Biochemist: The target is a methyltransferase small domain-containing protein from Heterotrichida.

Target sequence: MVWDASLILAKFLYCNKDLVFSKATTVLEVGSGTGICGLACALMEPKLRVYLSDLRSHLPLIQTNIDINATSNVSCGEIDWFNPGNPGTFDLIIGSDVVYEPDLFEPLLDTLDVLSTKNTVILLCNELRMTRDLGFYKLAEKKGWTLTILPEHLQDKEYFSHECPIMRFTKNR

Starting minibinder: MTRIIPVDPDDVDPADVGKEIVRIDRFIDRETGRPVALLTEDIVVPDPDDPGRYVVKRDQLELPID

Folding the sequences together gives this model.
């Protein structure tokens, strides 16, 4: 395990930024953690408005990381997957290491649905360690998502792991 | 690649232990002349091999930004 999934995803986004960002204005990161991947997006493409989301208890750290770097196109807020509310919809949704707890699978998918339109692209980078993690992807298909495992050649030559594929989710409707 | 950096316990604020700080530094790459951002993610944690001491775990991400 050489690289965290957040760094793998950030480098993938860099390698493919013209394709991924050309149709996007708003970006949401779910389960942002430190915010490093979303902060990277804001640096790579200043036209983006990037929203870093996590649980309320994580927001002080995320806000600190926004503030010390003076990133004017980044803000943060709470998105609780059990109660996401109506924060609006996004053109691009990203997340890393957000698929690990089966009790959270349906809440996460329902949250992604509320945050999406038919034009939204979702890119998740999760470590595939256990058979239970495949249940997330099967549930997503049952809920009407089209899933694609993106080819490894789209990833950075150094920042990748065979165990951390990039999964693209799109709505069929 | 995560680097493990020993730190002087007197330089550690206990309130900062476990906080994962991201710092962005911008510079010009001397070989290519291109602007680059370096994102550094640091966390101060107890040293698993030496109780009572701390280390910084550091990850870095370098991105051309032109």
């Amino acid at each position: 395990m050489v690289w965290d999934a957040s760094l793998i995803l950030a480098k993938f986004l860099y390698c493919n930024k013209d394709l991924v960002f050309s149709k996007a204005t708003t970006v949401l990161e779910v389960g942002s953690g430190t915010g490093i991947c979303g902060l990277a997006c804001a640096l790579m493409e200043p036209k983006l408005r990037v929203y870093l989301s996590d649980l309320r208890s994580h927001l002080p750290l995320i806000q600190t990381n926004i503030d010390i770097n003076a990133t004017s196109n980044v803000s943060c807020g709470e998105i609780d997957w059990f109660n996401p509310g109506n924060p609006g919809t996004f053109d691009l949704i990203i997340g890393s290491d957000v698929v690990y707890e089966p009790d959270l699978f349906e809440p996460l998918l329902d949250t992604l649905d509320v945050l999406s339109t038919k034009n939204t692209v979702i890119l998740l980078c999760n470590e595939l360690r256990m058979t239970r993690d495949l249940g997330f992807y099967k549930l997503a298909e049952k809920k009407g998502w089209t899933l694609t495992i993106l080819p490894e050649h789209l990833q950075d030559k150094e920042y990748f792991s065979h165990e951390c594929p990039i999964m693209r989710f799109t709505k069929n409707r | 690649m995560t680097r493990i950096i020993p730190v002087d316990p007197d330089d550690v604020d206990p309130a900062d232990v476990g906080k994962e700080i991201v710092r962005i530094d911008r510079f010009i790459d001397r070989e290519t002349g291109r602007p680059v951002a370096l994102l550094t993610e640091d966390i101060v944690v107890p040293d698993p091999d030496d109780p009572g001491r701390y280390v910084v775990k550091r990850d870095q991400l370098e991105l051309p930004i032109d």

Structural biologist: Every structure and binding outcome here comes from computation rather than experiment.

Biochemist: What does the first step do, giving the binder tryptophan in place of Arg26 and glutamine in place of Asp66?

Structural biologist: The old residues only graze the target's Leu43 and Lys17, respectively. The variant is predicted to bind far worse than the start. No reliable complex emerges, and those faint contacts don't explain why.

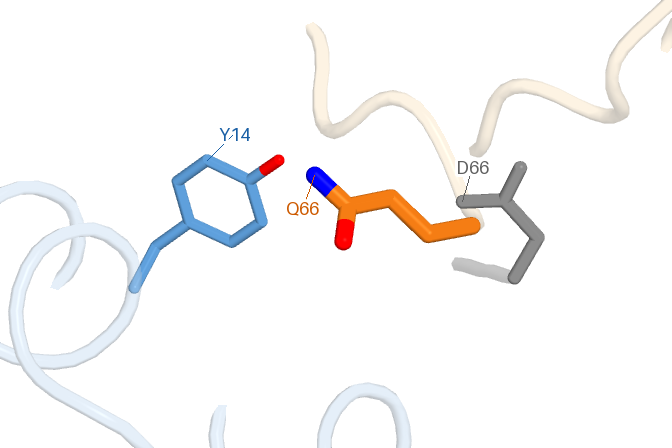
Glutamine in place of Asp66, overlaid near target Tyr14, with the old side chain gray, the new orange and target residues blue. Here and below, any dashes link polar atoms that lie close in one sampled model; the text counts only contacts that most of the models share.

Biochemist: How about valine in place of Glu20, proline for Arg23, aspartate for Glu41 and threonine for Leu63?

Structural biologist: Both glutamates touch target Thr34, Arg23 brushes target Asn69, and Leu63 rests on target Lys11, Tyr14 and Ala40. This comes out far behind in the prediction, with no dependable placement. Proline may disrupt its strand, and threonine offers less nonpolar surface than leucine.

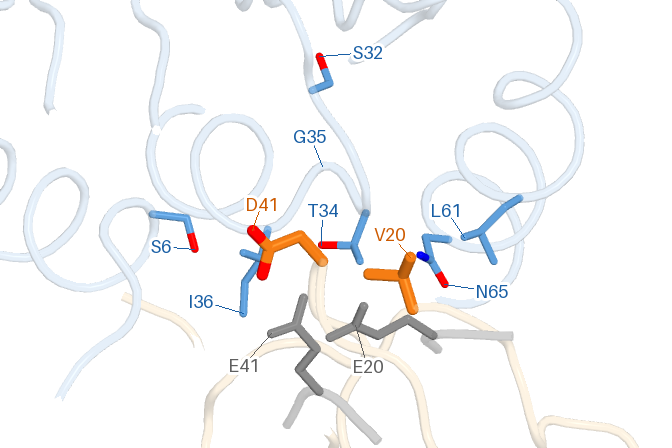
Valine in place of Glu20 and aspartate for Glu41, overlaid near target Thr34, Ile36 and Asn65.

Biochemist: And isoleucine in place of Met1, asparagine for Ile21, phenylalanine for Leu63 and arginine for Ile65?

Structural biologist: The binder's Met1 touches target Val2 and Trp3, Leu63 sits by target Tyr14, and both isoleucines make only glancing contact. The edits are predicted to impair binding severely. The docking becomes uncertain, and no single edit can be blamed.

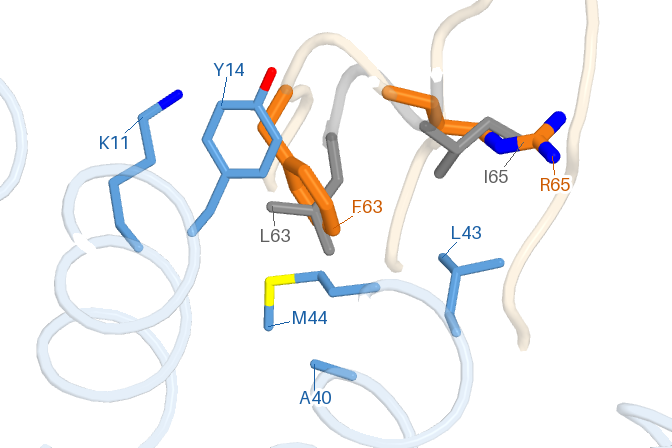
Phenylalanine in place of Leu63 and arginine for Ile65, with target Tyr14, Ala40 and Leu43.

Biochemist: What about proline in place of Glu20 and lysine in place of Leu63?

Structural biologist: These again lie against target Thr34 and Tyr14, respectively. The pair is predicted to bind far worse. Pro20 retains a backbone hydrogen bond to target Asn65, while Lys63 leaves target Tyr14 and Ala40 for a salt bridge with target Glu158. That probably fails to repay the lost hydrophobic packing.

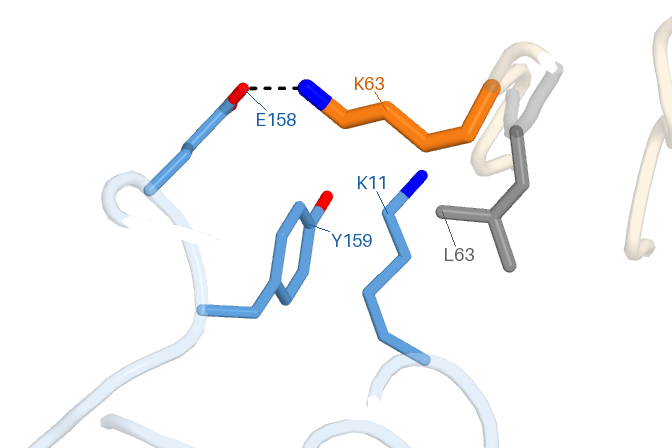
Lysine in place of Leu63, overlaid near target Lys11, Glu158 and Tyr159.

Biochemist: Suppose the binder has glutamine in place of Ala37, lysine for Glu41, isoleucine for Leu61 and methionine for Leu63?

Structural biologist: Ala37 skims target Leu43, Glu41 sits near the like-charged target Asp4, and both leucines touch target Lys11. The set comes out behind in the prediction. Lys41 forms a salt bridge with that aspartate, but binder Leu39 loses target Ala40 and Leu43, which may cost more.

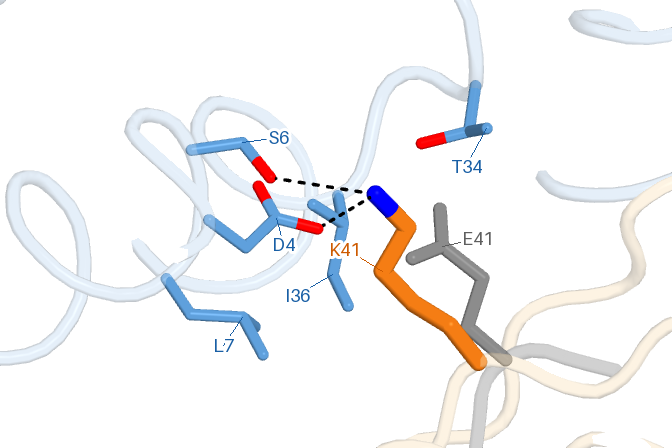
Lysine in place of Glu41, with target Asp4, Ser6 and Leu7.

Biochemist: Still from the starting binder, what about alanine in place of Met1 and arginine in place of Glu62?

Structural biologist: The methionine lies against target Val2 and Trp3, and Glu62 has a backbone hydrogen bond to target Lys11. This is predicted to bind better and becomes the best design so far. Ala1 touches the target's Met1, and Arg62 keeps the bond. The contacts don't explain the gain.

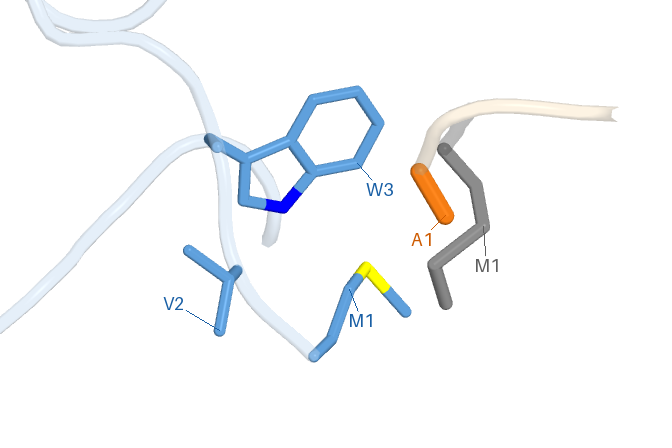
Alanine in place of binder Met1, with target Met1, Val2 and Trp3.

Biochemist: Carrying both forward, what follows from isoleucine in place of Val22 and valine in place of Arg26?

Structural biologist: Val22 nestles against target Ile36 and Leu39, with backbone hydrogen bonds to target Asn65 and Asn69; Arg26 hardly reaches target Leu43. The pair is predicted to impair binding greatly, leaving no convincing complex. Position 22 may lack room for an extra carbon.

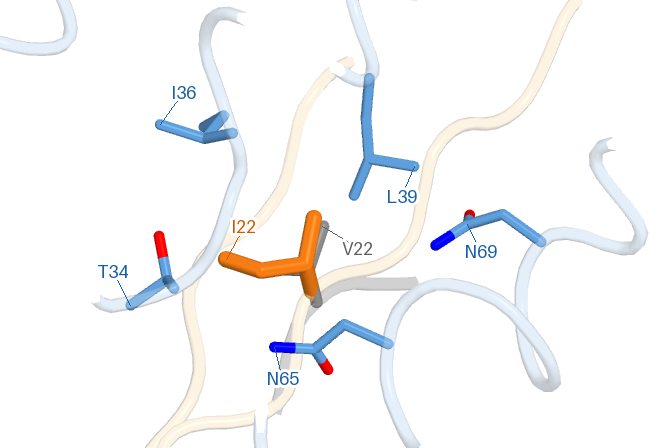
Isoleucine in place of Val22, with target Ile36, Asn65 and Asn69.

Biochemist: And glutamine in place of Arg26, tyrosine for Glu41, tryptophan for Asp59 and methionine for Ile65?

Structural biologist: Arg26 and Ile65 graze target Leu43, and both acids lie near target Asp4. In the prediction, this falls behind the best design so far. Both aromatics meet target Leu7, Gln26 hydrogen-bonds to target Leu43's backbone, and Met65 reaches target Tyr14. However, the binder shifts and loses packing elsewhere, perhaps to accommodate the rings.

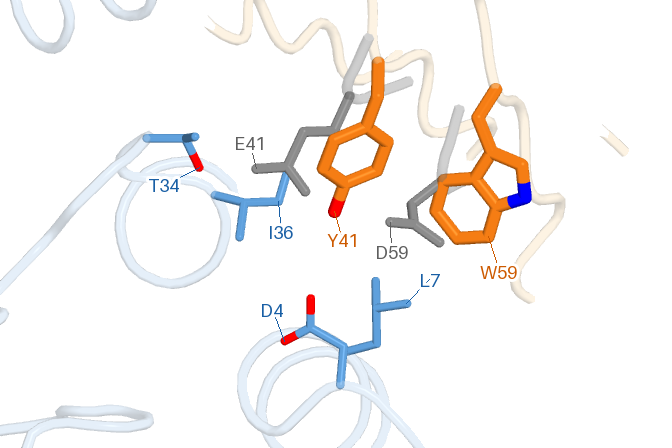
Tyrosine in place of Glu41 and tryptophan for Asp59, with target Asp4 and Leu7.

Biochemist: What if the binder takes asparagine in place of Glu20, methionine for Leu39, aspartate for Glu41 and phenylalanine for Leu63?

Structural biologist: The glutamates touch target Thr34. Binder Leu39 covers the target's Ile36, Leu39, Ala40 and Leu43, and Leu63 meets target Lys11, Tyr14 and Ala40. Together the edits are predicted to improve binding, so all four carry forward. Asn20 and Met39 preserve their contacts, Asp41 is no longer close to target Asp4, and Phe63 trades target Lys11 for Leu43 and Met44. Broader hydrophobic packing and less repulsion plausibly help, though neither is isolated.

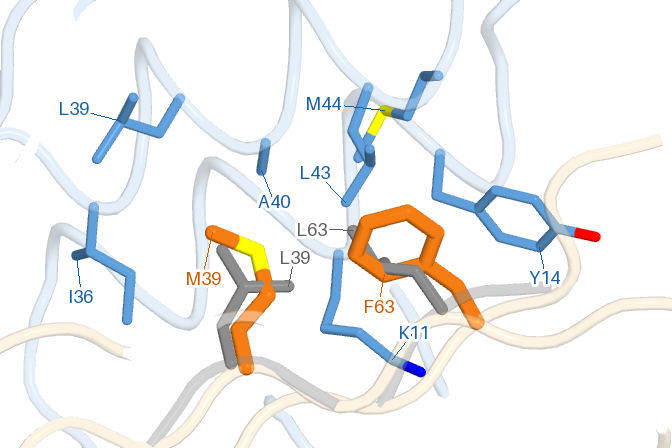
Phenylalanine in place of Leu63 and methionine for binder Leu39, with target Tyr14, Leu43 and Met44.

Biochemist: How does serine in place of Met39 fare, with tyrosine in place of Arg62?

Structural biologist: Met39 spans the target helix from Ile36 to Leu43, and Arg62 makes the backbone bond to target Lys11. The variant is predicted to bind far worse and finds no clear placement. Small, polar serine probably leaves that hydrophobic surface uncovered.

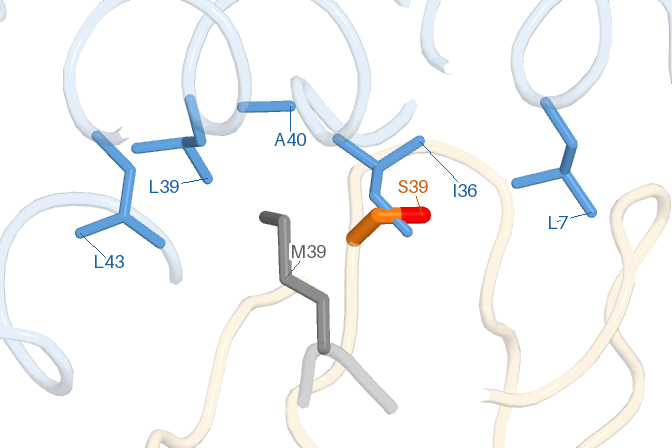
Serine in place of Met39, overlaid near target Ile36, Ala40 and Leu43.

Biochemist: And asparagine in place of Arg34, with isoleucine in place of Met39?

Structural biologist: Arg34 brushes target Tyr14, while Met39 covers that same helix. This step comes out behind in the prediction. Asn34 makes no lasting contact, and Ile39 misses the target's Leu39, which binder Val22 picks up. Branching near the backbone may fit poorly here.

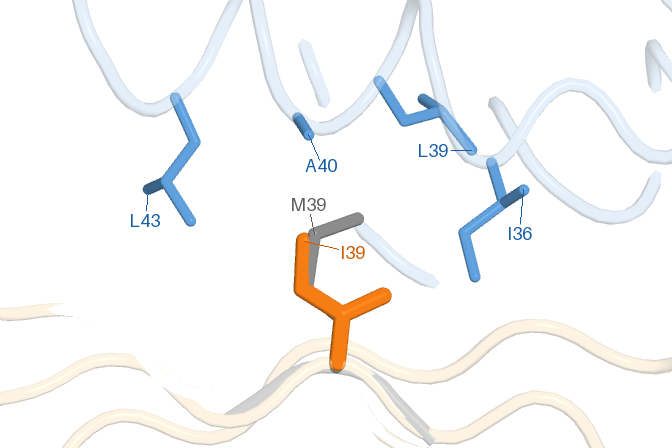
Isoleucine in place of Met39, with target Ile36, Leu39 and Leu43.

Biochemist: What about tyrosine in place of both Ile24 and Phe63?

Structural biologist: Ile24 touches target Leu43 and has a backbone bond to target Asn69; Phe63 sits among target Tyr14, Ala40, Leu43 and Met44. The tyrosines are predicted to impair binding sharply, with no trustworthy arrangement. Crowding at 24 or a buried hydroxyl at 63 could be responsible.

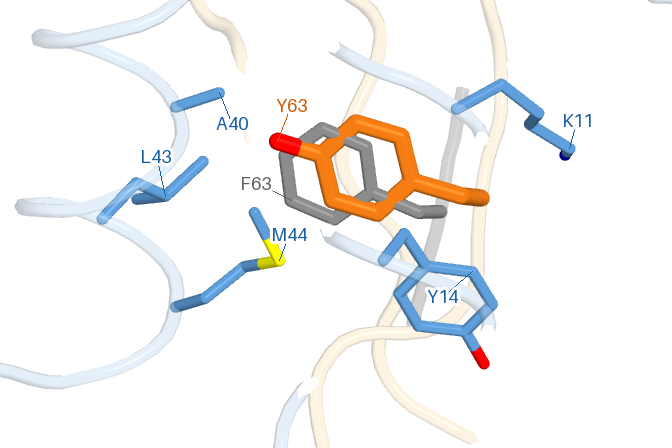
Tyrosine in place of Phe63, with target Tyr14, Ala40 and Met44.

Biochemist: How about glutamine in place of Ala1, valine for Lys19, leucine for Met39 and phenylalanine for Pro64?

Structural biologist: Ala1 and Lys19 skim the target's Trp3 and Leu61, respectively, Met39 covers the hydrophobic helix, and Pro64 leans on target Tyr14. The prediction comes out about level, so nothing carries forward. Leucine matches methionine's contacts, suggesting either suits position 39. Gln1 gains packing and Phe64 a backbone bond, while binder Leu61 loses target Leu7 and Tyr159.

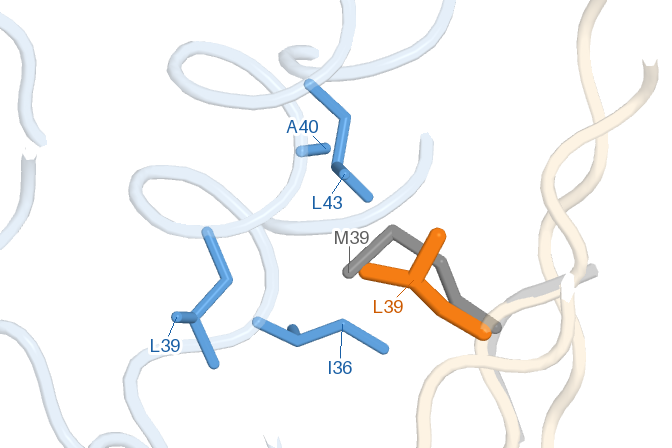
Leucine in place of Met39, with target Ile36, Leu39 and Leu43.

Biochemist: And a binder with methionine in place of Ile24, tyrosine for Ala37, tyrosine for Leu61 and valine for Phe63?

Structural biologist: Ile24, Ala37 and Phe63 share target Leu43, while binder Leu61 meets target Leu7, Ala10, Lys11 and Tyr159. This is predicted to bind far worse. The binder moves, and although Tyr37 gains contacts, Tyr61 keeps only target Leu7 and Val63 loses target Ala40, Leu43 and Met44. The bulk seems poorly redistributed.

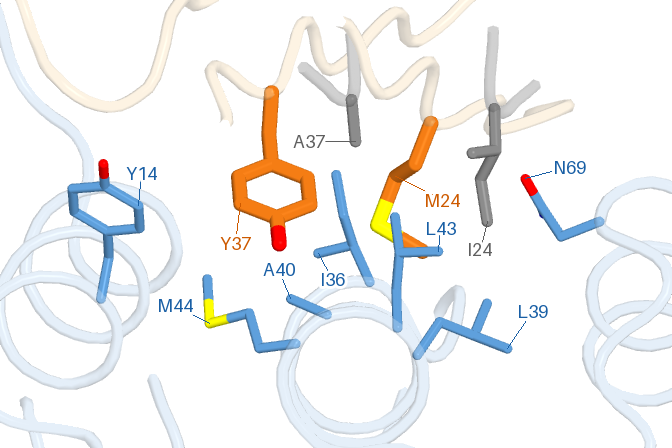
Methionine in place of Ile24 and tyrosine for Ala37, with target Tyr14, Leu43 and Asn69.

Biochemist: What happens with leucine in place of Ile24 and tyrosine in place of Phe63?

Structural biologist: Both old residues touch target Leu43, with Ile24 also bonded to target Asn69. The pair lands far behind in the prediction, without a settled complex. Tyr63 recurs in another large loss, casting suspicion on its hydroxyl, but position 24 changes both times too.

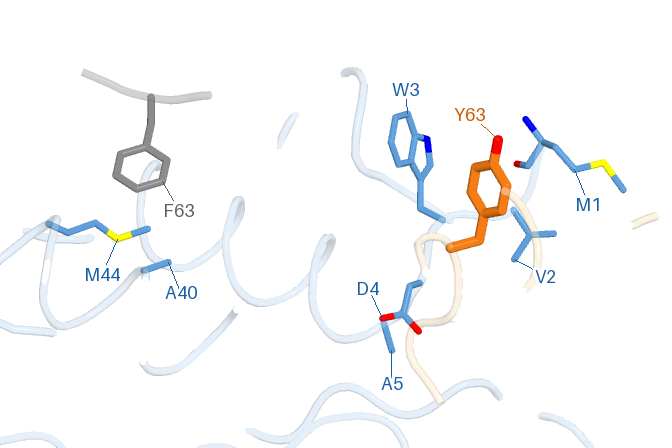
Tyrosine in place of Phe63, overlaid with target Trp3, Ala40 and Met44.

Biochemist: And histidine in place of Asn20, lysine for Arg23, arginine for Asp59 and valine for Phe63?

Structural biologist: Asn20 contacts target Thr34 and Asn65, Arg23 grazes target Ile68 and Asn69, Asp59 touches target Leu7, and Phe63 covers the patch beside target Tyr14. These edits are predicted to impair binding heavily, and the placement is unresolved. Valine may be too short for that patch, though the other edits could contribute.

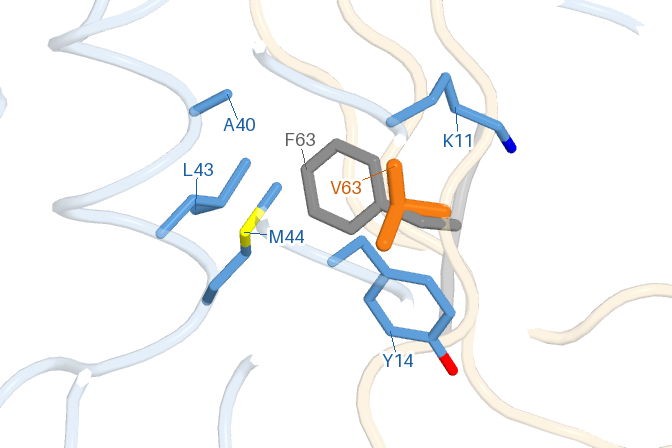
Valine in place of Phe63, overlaid near target Tyr14, Leu43 and Met44.

Biochemist: What about tryptophan in place of Met39 and valine in place of the binder's Leu61?

Structural biologist: The methionine covers the helix around target Ala40, and the leucine meets target Leu7, Ala10, Lys11 and Tyr159. The variant is predicted to bind worse. The binder shifts, Trp39 turns toward target Trp3, Ser6, Leu7 and Ala10, and Val61 loses target Ala10 and Lys11. Tryptophan is probably too large for methionine's site.

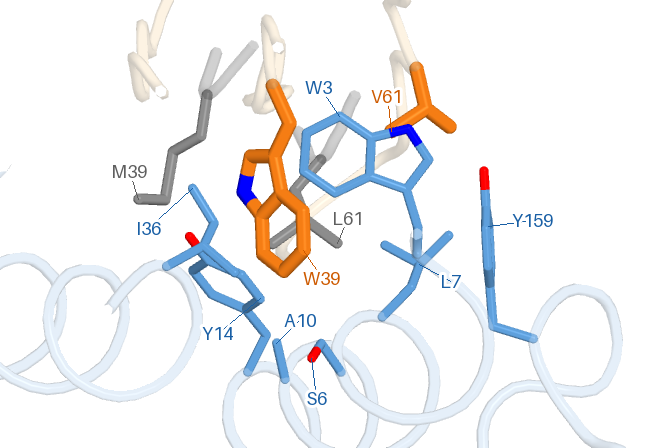
Tryptophan in place of Met39 and valine for binder Leu61, with target Trp3, Leu7 and Tyr159.

Biochemist: Which design is best overall?

Structural biologist: The one carrying Ala1, Asn20, Met39, Asp41, Arg62 and Phe63. It is predicted to bind far better than the start, with a confidently modelled interface.

Final sequence: ATRIIPVDPDDVDPADVGKNIVRIDRFIDRETGRPVALMTDDIVVPDPDDPGRYVVKRDQLRFPID

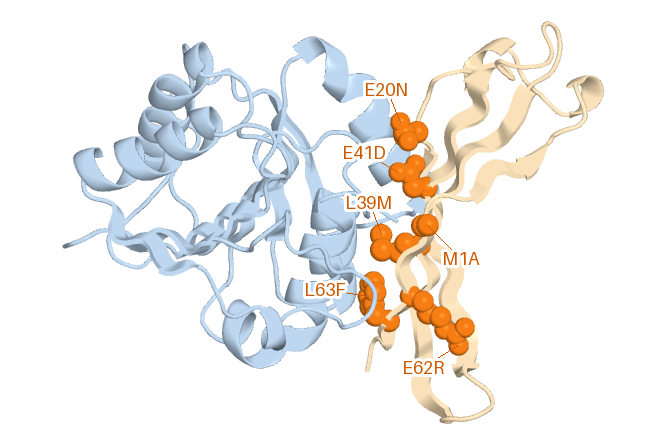
The final complex, with the target pale blue, the binder pale orange and side chains differing from the start as orange spheres.

Biochemist: So what does this target want from a binder?

Structural biologist: The predictions favor strands that lay well-sized hydrophobic side chains against its helices. On the binder, that means methionine or leucine at 39 over target Ile36 through Leu43, leucine at 61 by target Leu7 and Tyr159, and phenylalanine at 63 between target Tyr14 and Met44. They also favor keeping Val22 and Ile24, along with the backbone hydrogen bonds from binder positions 20, 22 and 24 to target Asn65 and Asn69, and from 60 and 62 to target Tyr159 and Lys11. A short side chain at 41 may ease repulsion from target Asp4.

They disfavor serine, isoleucine or tryptophan at 39, small or polar residues at 63, and salt bridges or extra rings gained at the expense of existing packing. Because every step combines edits, each single-position preference remains an inference.